Researcher: The target is a TonB family C-terminal domain-containing protein from Flavobacteriaceae: MLLIGGTVFAQTGVKAEGNTLTTREIAPVWPGCEGSEASKKTCFKQKLVEHLKENYKFPRDAAGKIIRGKAVVSFNIDEEGKVDILKVEGPKKELNEEAKRIILAIPQMKPGERAGKPVPIRYTVPFTF

The starting nanobody, numbered sequentially along its chain, is: QVQLVESGGGLVQPGGSLRLSCAASGFTFNDYDMNWVRQPPGKGLEWVSAIEDNGDNKYYADSVEGRFTIIRDNDKKMVYLQMTSLKTEDTAVYYCARVPSGSGGYGHVKIKPEGQGTQVTVSS

This is the structural model for those sequences.
């Protein structure tokens, strides 16, 4: 097949029109999420919320009091679909470790893609304990 | 106003190296992922590389992976493209382009050059 003028395809997942490129980004797919891209993205958000609720614990101090505060976890879903922690921030170590544990418990999933290629996709999840 | 000024292009032999620069001004640089795109002679734009706003993740087209390195300096508001092992098919006008940063990836991302570009010619 000869390349035809107007053929968009030198790169998978990239479309050129005049002075604009459009690249396709595909979000990671949580186990059990199916259907359209939009359905999979909605399902991912629902699964994440469910995961956080199911794994959430309130760390306690030596006196048995619930430790309150905030933590923020930044992580990738990497090229193999696994969680890779980038940064955990917050003033209280116990809450940071709990937030990290919850994120690390996220199951392996189908990786995200950018321009037709599996790539790490970054997420940031705030926690309020 | 938004300015992206590309430089560092030139004539180089196959197998050679070049480092392209992109100077940014007129916007909050740290709120954007940065991209390199290129336009070969007589062809449409091609995507080359991207780097996230904080530099955590870098992405490359298959045709340049292993040969090109994208770098950003947020203090100087600069993006670079270190090119090595250059081939004749790398001949193009190279542009940097900004994309508002986001998380989780969504559908279609539009990338539009805003500068004049810098010519890279790889020829014997």
């Amino acid at each position: 097949m000869l390349l035809i003028g107007g053929t968009v395809f030198a790169q998978t997942g990239v479309k050129a029109e005049g002075n604009t490129l459009t690249t396709r980004e595909i979000a990671p797919v949580w186990p059990g999420c199916e259907g359209s891209e939009a359905s999979k993205k909605t399902c991912f958000k629902q699964k994440l919320v469910e995961h956080l609720k199911e794994n959430y614990k309130f760390p306690r101090d030596a006196a048995g009091k619930i430790i309150r505060g905030k933590a923020v976890v930044s992580f990738n879903i990497d090229e193999e679909g696994k969680v890779d922690i980038l940064k955990v921030e917050g003033p209280k170590k116990e809450l940071n470790e709990e937030a990290k544990r919850i994120i690390l418990a996220i199951p392996q999933m189908k990786p995200g893609e950018r321009a037709g290629k599996p790539v790490p996709i970054r997420y940031t999840v705030p926690f309020t304990f | 106003q938004v300015q992206l000024v590309e430089s560092g292009g030139g004539l180089v032999q196959p197998g050679g190296s070049l480092r392209l620069s992109c100077a940014a001004s007129g916007f909050t640089f740290n709120d954007y992922d940065m991209n390199w795109v290129r336009q070969p002679p007589g062809k449409g734009l091609e995507w080359v590389s991207a780097i996230e706003d904080n530099g955590d993740n870098k992405y490359y087209a298959d045709s340049v992976e292993g040969r090109f390195t994208i770098i950003r300096d947020n203090d100087k508001k600069m993006v670079y493209l270190q090119m090595t092992s250059l081939k004749t098919e790398d001949t193009a006008v190279y542009y940097c382009a900004r994309v508002p940063s986001g998380s989780g990836g969504y559908g279609h991302v539009k990338i539009k050059p805003e500068g004049q570009g810098t010519q890279v010619t790889v020829s014997s």

Modeller: All structures and mutation effects here are inferred from computational predictions rather than measured.

Researcher: What does Gly55Leu + Asn57Ala do to the nanobody?

Modeller: It is predicted to be very damaging, so the starting design stays as the baseline. Binder Asn57 hydrogen-bonds to target Asn76 and rests against target Pro120, while binder Gly55 has no steady partner. Alanine cannot make that side-chain bond, and leucine restricts a flexible backbone. Either could matter, but the variant has no reliable bound structure to inspect.

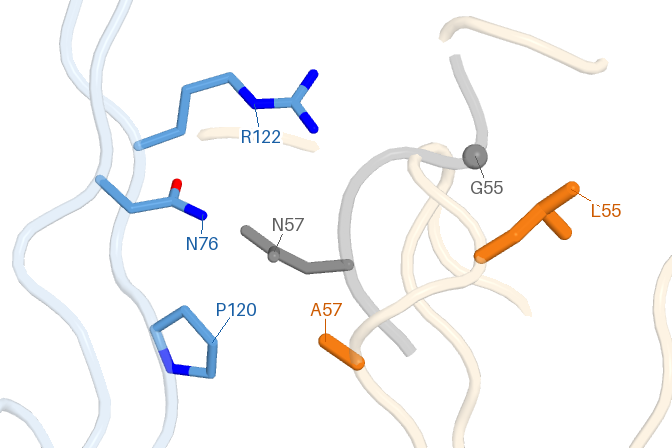
Gly55Leu + Asn57Ala is shown near target Asn76, Pro120 and Arg122, with old side chains gray, new ones orange and target residues blue. These views use one predicted model apiece and draw its polar contacts as dashes; the discussion ignores those that don't recur across predictions.

Researcher: What about Asp53Gln + Val109His?

Modeller: Predicted binding is essentially unchanged, and the baseline stays. Binder position 53 trades its salt bridge with target Arg122 for a hydrogen bond. Histidine at 109, like valine, lies against target Glu25 and pairs its backbone with that of target Thr23. That bond needs no particular side chain, which may explain the tolerance. Elsewhere, binder Asn54 loses its bond to Arg122, and the bond to target Gln11 passes from binder Trp47 to binder Asp62.

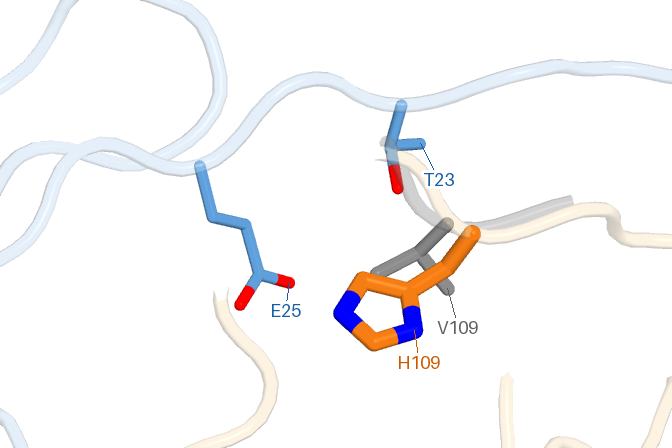
Val109His is shown beside target Thr23 and Glu25.

Researcher: And Asp53Gln + Gly107His?

Modeller: This pair is predicted to be tolerated, without a gain, and is not kept. Binder Gln53 now only grazes target Arg122, while binder His107 preserves the backbone bond to target Glu25. Binder Asn54 again releases Arg122, and binder Pro113 leaves target Asn19. Both glutamine variants suggest that the salt bridge from position 53 is dispensable.

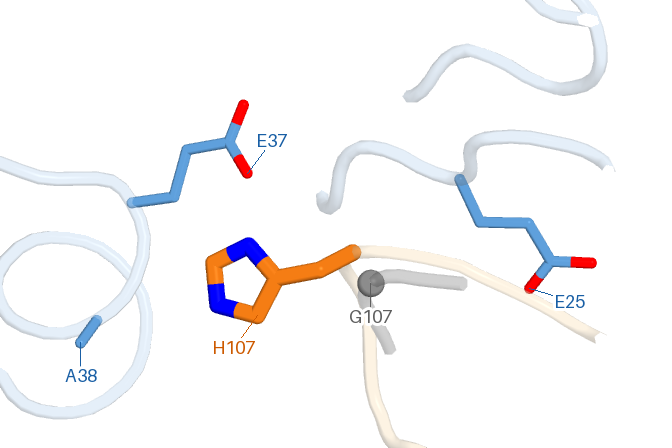
Gly107His is shown with target Glu25, Glu37 and Ala38.

Researcher: How does Glu52Ser + His108Asp fare?

Modeller: It scores far below the baseline and is dropped. Binder Glu52 lies against target Arg122 and forms a salt bridge with it, and binder His108 contacts target Thr22 and Arg24. Serine removes charge and reach, while aspartate replaces a ring with a short acid. The variant cannot be placed with confidence, and neither mutation can be blamed alone.

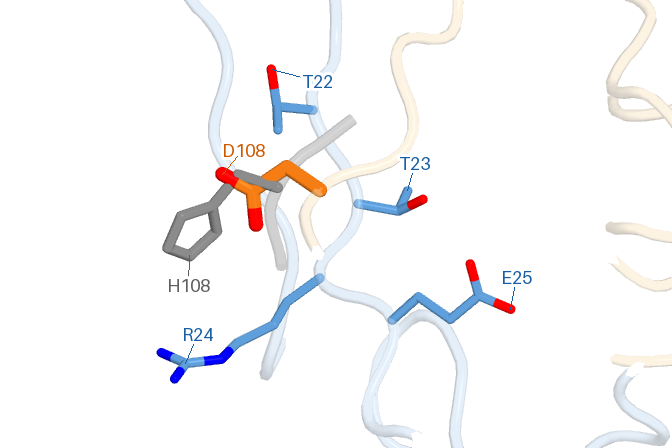
His108Asp is shown along target Thr22, Thr23, Arg24 and Glu25.

Researcher: What happens with Glu52Ser + Ser103Asp?

Modeller: It is expected to be a much weaker binder, so the baseline holds. No dependable complex emerges. Binder Ser103 has no steady contact to lose, whereas binder Glu52 again gives up the charge that pairs with target Arg122. Suspicion falls on the shared serine substitution, although it is never seen on its own.

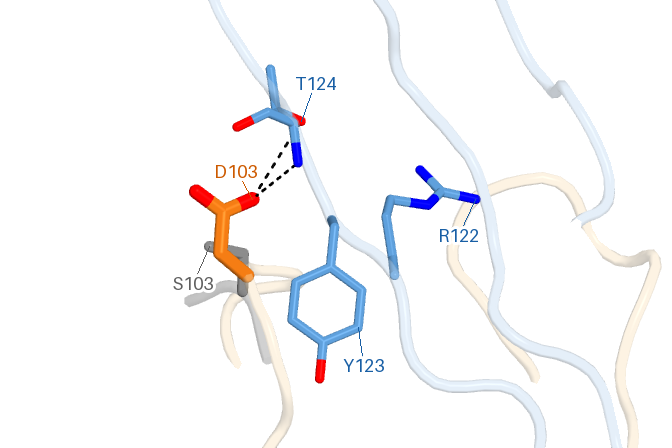
Ser103Asp is shown near target Arg122, Tyr123 and Thr124.

Researcher: What is the prediction for Asp56Lys + Gly107Glu?

Modeller: It is computed to be highly unfavorable and is discarded. Binder Asp56 touches target Leu86 and forms a salt bridge with target Arg122, and binder Gly107 bonds to the backbone of target Glu25. The mutations would put a positive charge near the arginine and a negative one near the glutamate. Repulsion is plausible at either site, but the variant's placement is too uncertain to confirm it.

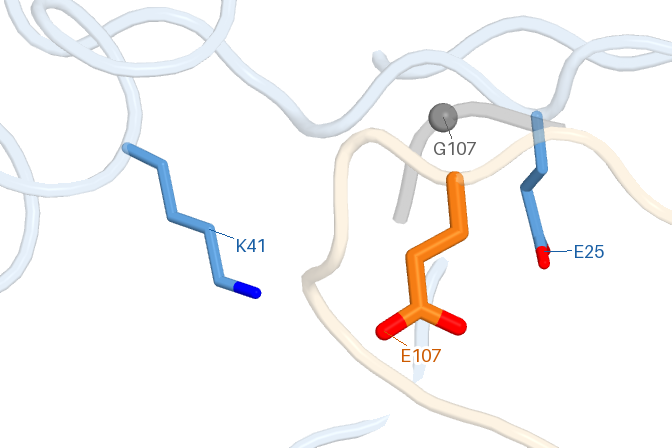
Gly107Glu is shown with target Glu25 and Lys41.

Researcher: How about Tyr59Phe + Gly107Ser?

Modeller: The variant scores about level with the baseline, which stays. Phenylalanine keeps the tyrosine ring's contacts with target Arg114, Val119 and Pro120, losing only the hydrogen bond to the Pro120 backbone. The hydroxyl therefore seems expendable. Binder Ser107 retains the backbone pairing with target Glu25, as histidine does.

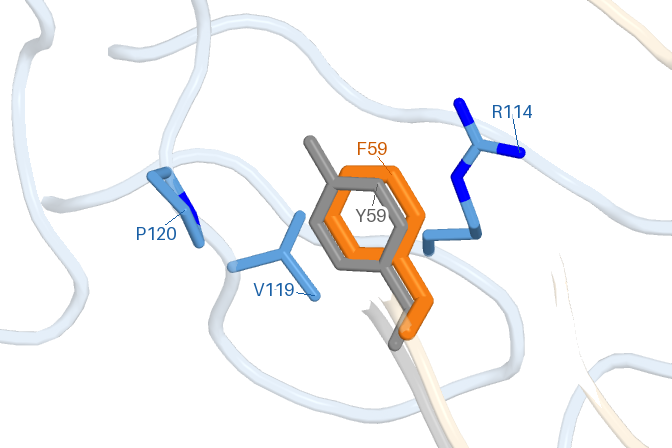
Tyr59Phe is shown against target Arg114, Val119 and Pro120.

Researcher: What comes of Asn57Phe + Ser103Gly?

Modeller: Predicted binding is reduced, and neither mutation is kept. Binder Phe57 still meets target Pro120 but cannot hydrogen-bond to target Asn76, and binder Gly103 only brushes target Ile121 and Arg122. Binder Asp33 gains a salt bridge with target Arg114, while binder Trp47 loses contact with target Thr23. The new ring finds no additional partner, which may contribute, but the glycine could also loosen its loop.

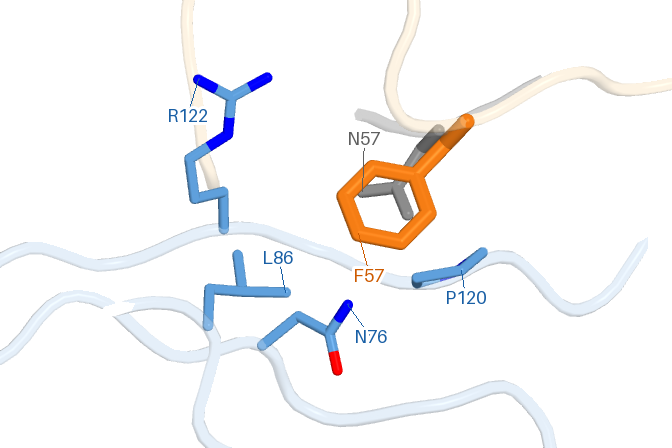
Asn57Phe is shown among target Asn76, Leu86, Pro120 and Arg122.

Researcher: And Asp53Glu + Tyr59Met?

Modeller: That is computed to be unfavorable, leaving the baseline in place. Binder Glu53 keeps its charge but loses the salt bridge to target Arg122. Binder Met59 reaches target Arg114 and Val119 but neither touches nor bonds to target Pro120, and binder Trp47 again leaves target Thr23. Since glutamine at 53 and phenylalanine at 59 are tolerated, losing the flat aromatic ring is the likelier cause, though it is not isolated.

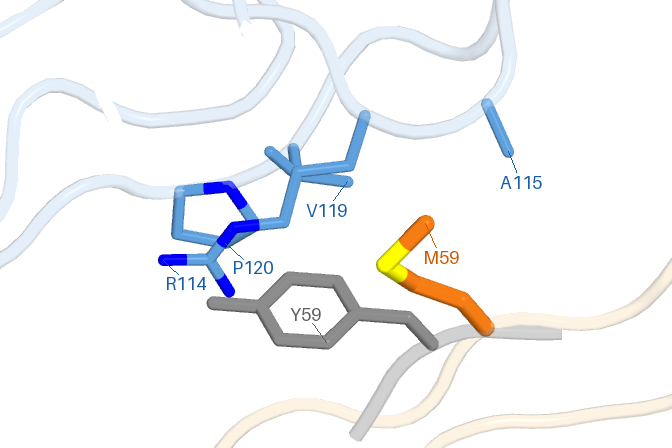
Tyr59Met is shown with target Arg114, Ala115, Val119 and Pro120.

Researcher: Where does Asn57Phe + Gly105Asn land?

Modeller: It scores far below the baseline and is set aside. Phenylalanine again removes the group that bonds to target Asn76, and binder Gly105 originally just skims target Glu25, Ala27 and Lys41. There is no trustworthy arrangement for the variant. The drop exceeds that of the other Phe57 variant, hinting that asparagine fits poorly at 105, though such light contacts do not explain why.

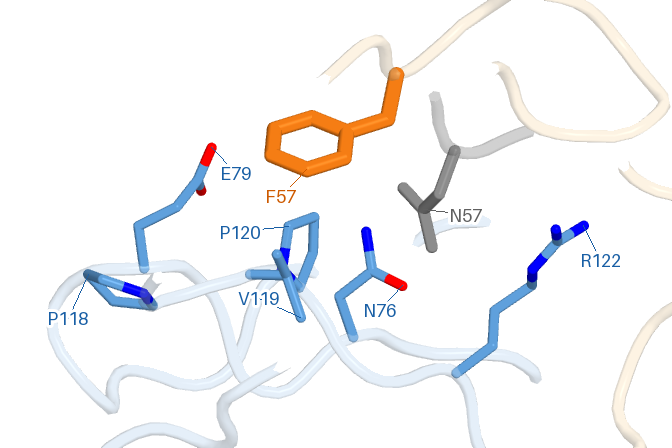
Asn57Phe is shown with target Asn76, Glu79, Pro118, Val119, Pro120 and Arg122.

Researcher: What does Gly104Ile + Gly105Leu do?

Modeller: It is predicted to be tolerated, but does not replace the baseline. Binder Ile104 gains a contact with target Glu25 where glycine has no steady one. Binder Leu105 lightly touches target Ile26, Ala27, Ile121 and Arg122. This loop can apparently accept some bulk, so glycine is not essential at 105 here, but the added hydrophobic surface brings no clear benefit.

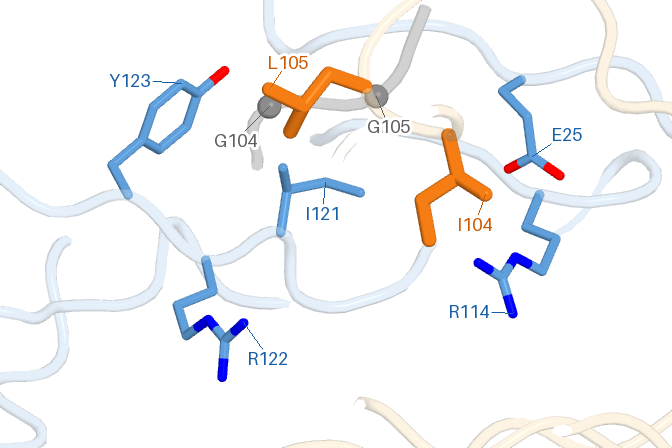
Gly104Ile + Gly105Leu is shown near target Glu25, Arg114, Ile121, Arg122 and Tyr123.

Researcher: What about Asp56Gly + Ser101Arg?

Modeller: Predicted binding is improved, and this variant becomes the baseline. The contacts do not explain it. Binder Gly56 gives up both the contact with target Leu86 and the salt bridge with target Arg122, and binder Asn54 loses its bond to that arginine. Binder position 101 has no steady partner before or after. Loop shape or overall charge might be responsible. The result also suggests that the lost salt bridge alone does not account for the drop with Asp56Lys + Gly107Glu.

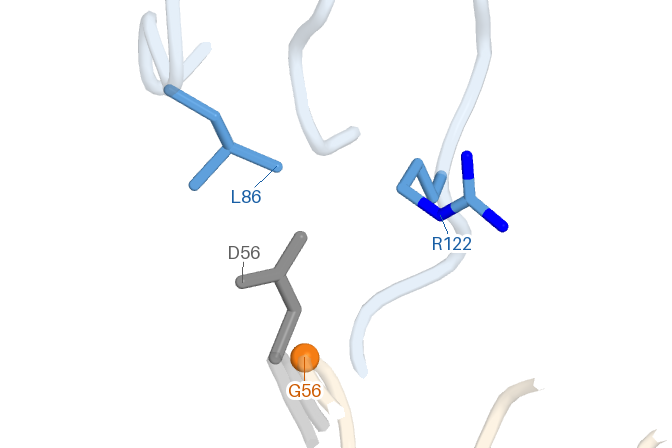
Asp56Gly is shown beside target Leu86 and Arg122.

Researcher: On that baseline, what does Asn57Tyr + Gly102Arg do?

Modeller: It is predicted to be advantageous, and both mutations join the baseline. Binder Tyr57 gives up the bond to target Asn76 but spreads across target Glu79, Val119 and Pro120. Where glycine has no steady contact, binder Arg102 forms a salt bridge with target Glu25. It also lies against target Arg114 and makes a backbone hydrogen bond to it, despite their like charges.

The surroundings shift too. Binder Asp33 gains a salt bridge with Arg114, and binder Trp47 and Tyr59 reach target Lys117. In exchange, Trp47 leaves target Thr23, Tyr59 loses its bond to Pro120, and binder Glu52 retains only its salt bridge with target Arg122. Broader aromatic contact and new charge pairs may outweigh those losses, but the credit cannot be divided between the mutations.

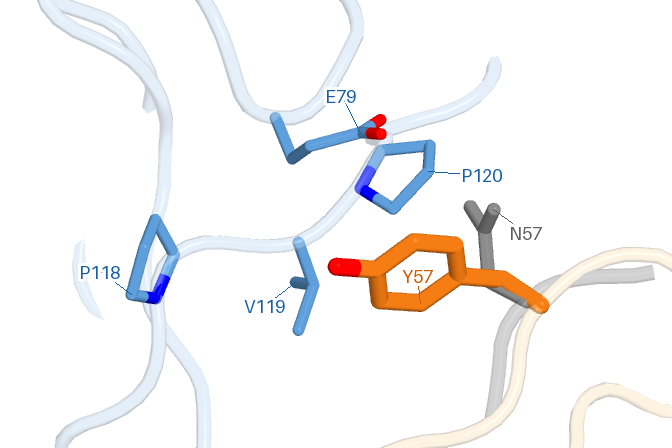
Asn57Tyr is shown with target Glu79, Pro118, Val119 and Pro120, the old binder laid onto the new pose.

Researcher: How does Glu52Asp + Ser103Ala compare?

Modeller: Predicted binding is about unchanged, so the pair is not adopted. The shorter binder Asp52 loses the salt bridge to target Arg122. Binder position 103 goes from grazing target Arg114 and Arg122 to grazing only Arg114. The salt bridge thus looks unnecessary on this baseline, and its loss may not explain the Glu52Ser results. Negative charge could matter even without direct contact, or the newer contacts could compensate.

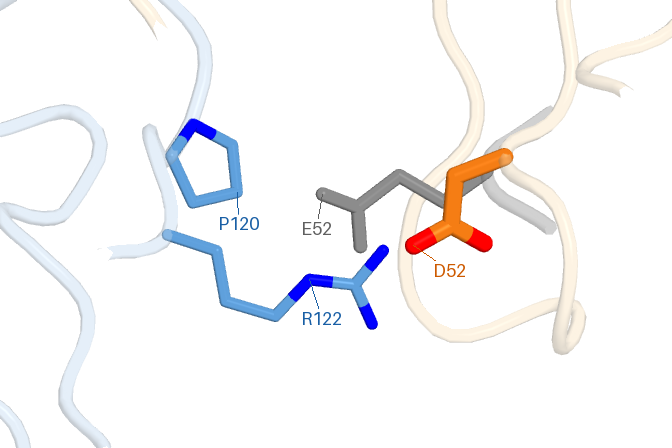
Glu52Asp is shown near target Pro120 and Arg122.

Researcher: And Tyr57Met + Gly105Ile?

Modeller: That variant is expected to be a far weaker binder and is not kept. Methionine removes the ring lying over target Glu79, Val119 and Pro120. On this baseline, binder Gly105 also pairs its backbone with that of target Ala27, and a branched isoleucine might disturb that geometry. With no convincing bound structure, both explanations remain tentative.

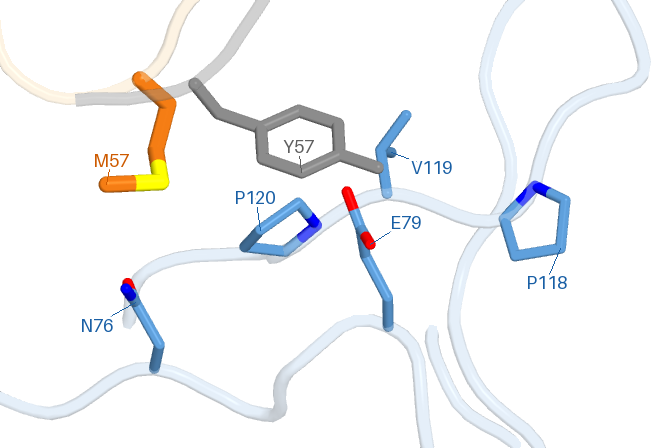
Tyr57Met is shown among target Asn76, Glu79, Pro118, Val119 and Pro120.

Researcher: Which design is best overall?

Modeller: The one carrying Asp56Gly + Asn57Tyr + Ser101Arg + Gly102Arg. It scores far above the starting design, with moderate confidence in its predicted interface. Its sequence is: QVQLVESGGGLVQPGGSLRLSCAASGFTFNDYDMNWVRQPPGKGLEWVSAIEDNGGYKYYADSVEGRFTIIRDNDKKMVYLQMTSLKTEDTAVYYCARVPRRSGGYGHVKIKPEGQGTQVTVSS

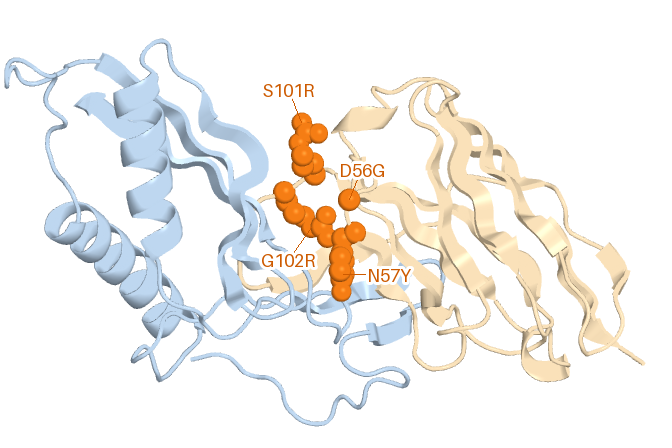
The final complex is shown with the target pale blue, the binder pale orange and side chains that differ from the start as orange spheres.

Researcher: What does this target want from a binder?

Modeller: The predictions favor backbone pairing from binder positions 105, 107, 109 and 111 to target Ala27, Glu25, Thr23 and Leu21. Side chains there have some freedom, with histidine or serine tolerated at 107 and histidine at 109. Hydrophobic binder Val37, Leu45 and Trp47 also carry contacts, as does the salt bridge from binder Asp62 to target Lys117, though no variant probes them.

Around target Val119, the predictions favor an aromatic ring at binder position 59 and tyrosine at 57, the latter together with binder Arg102 reaching target Glu25. Binder Gly56 and Arg101 are favored as a pair, for unclear reasons. Binder acids at 33, 52 and 53 complement target Arg114 and Arg122, although individual salt bridges to Arg122 appear expendable.

The binder substitutions to avoid, each seen only alongside another mutation, are serine at 52, alanine, phenylalanine or methionine at 57, methionine at 59, asparagine or isoleucine at 105, and aspartate at 108. The predictions likewise disfavor lysine at 56 combined with glutamate at 107, where each would face a like charge on the target.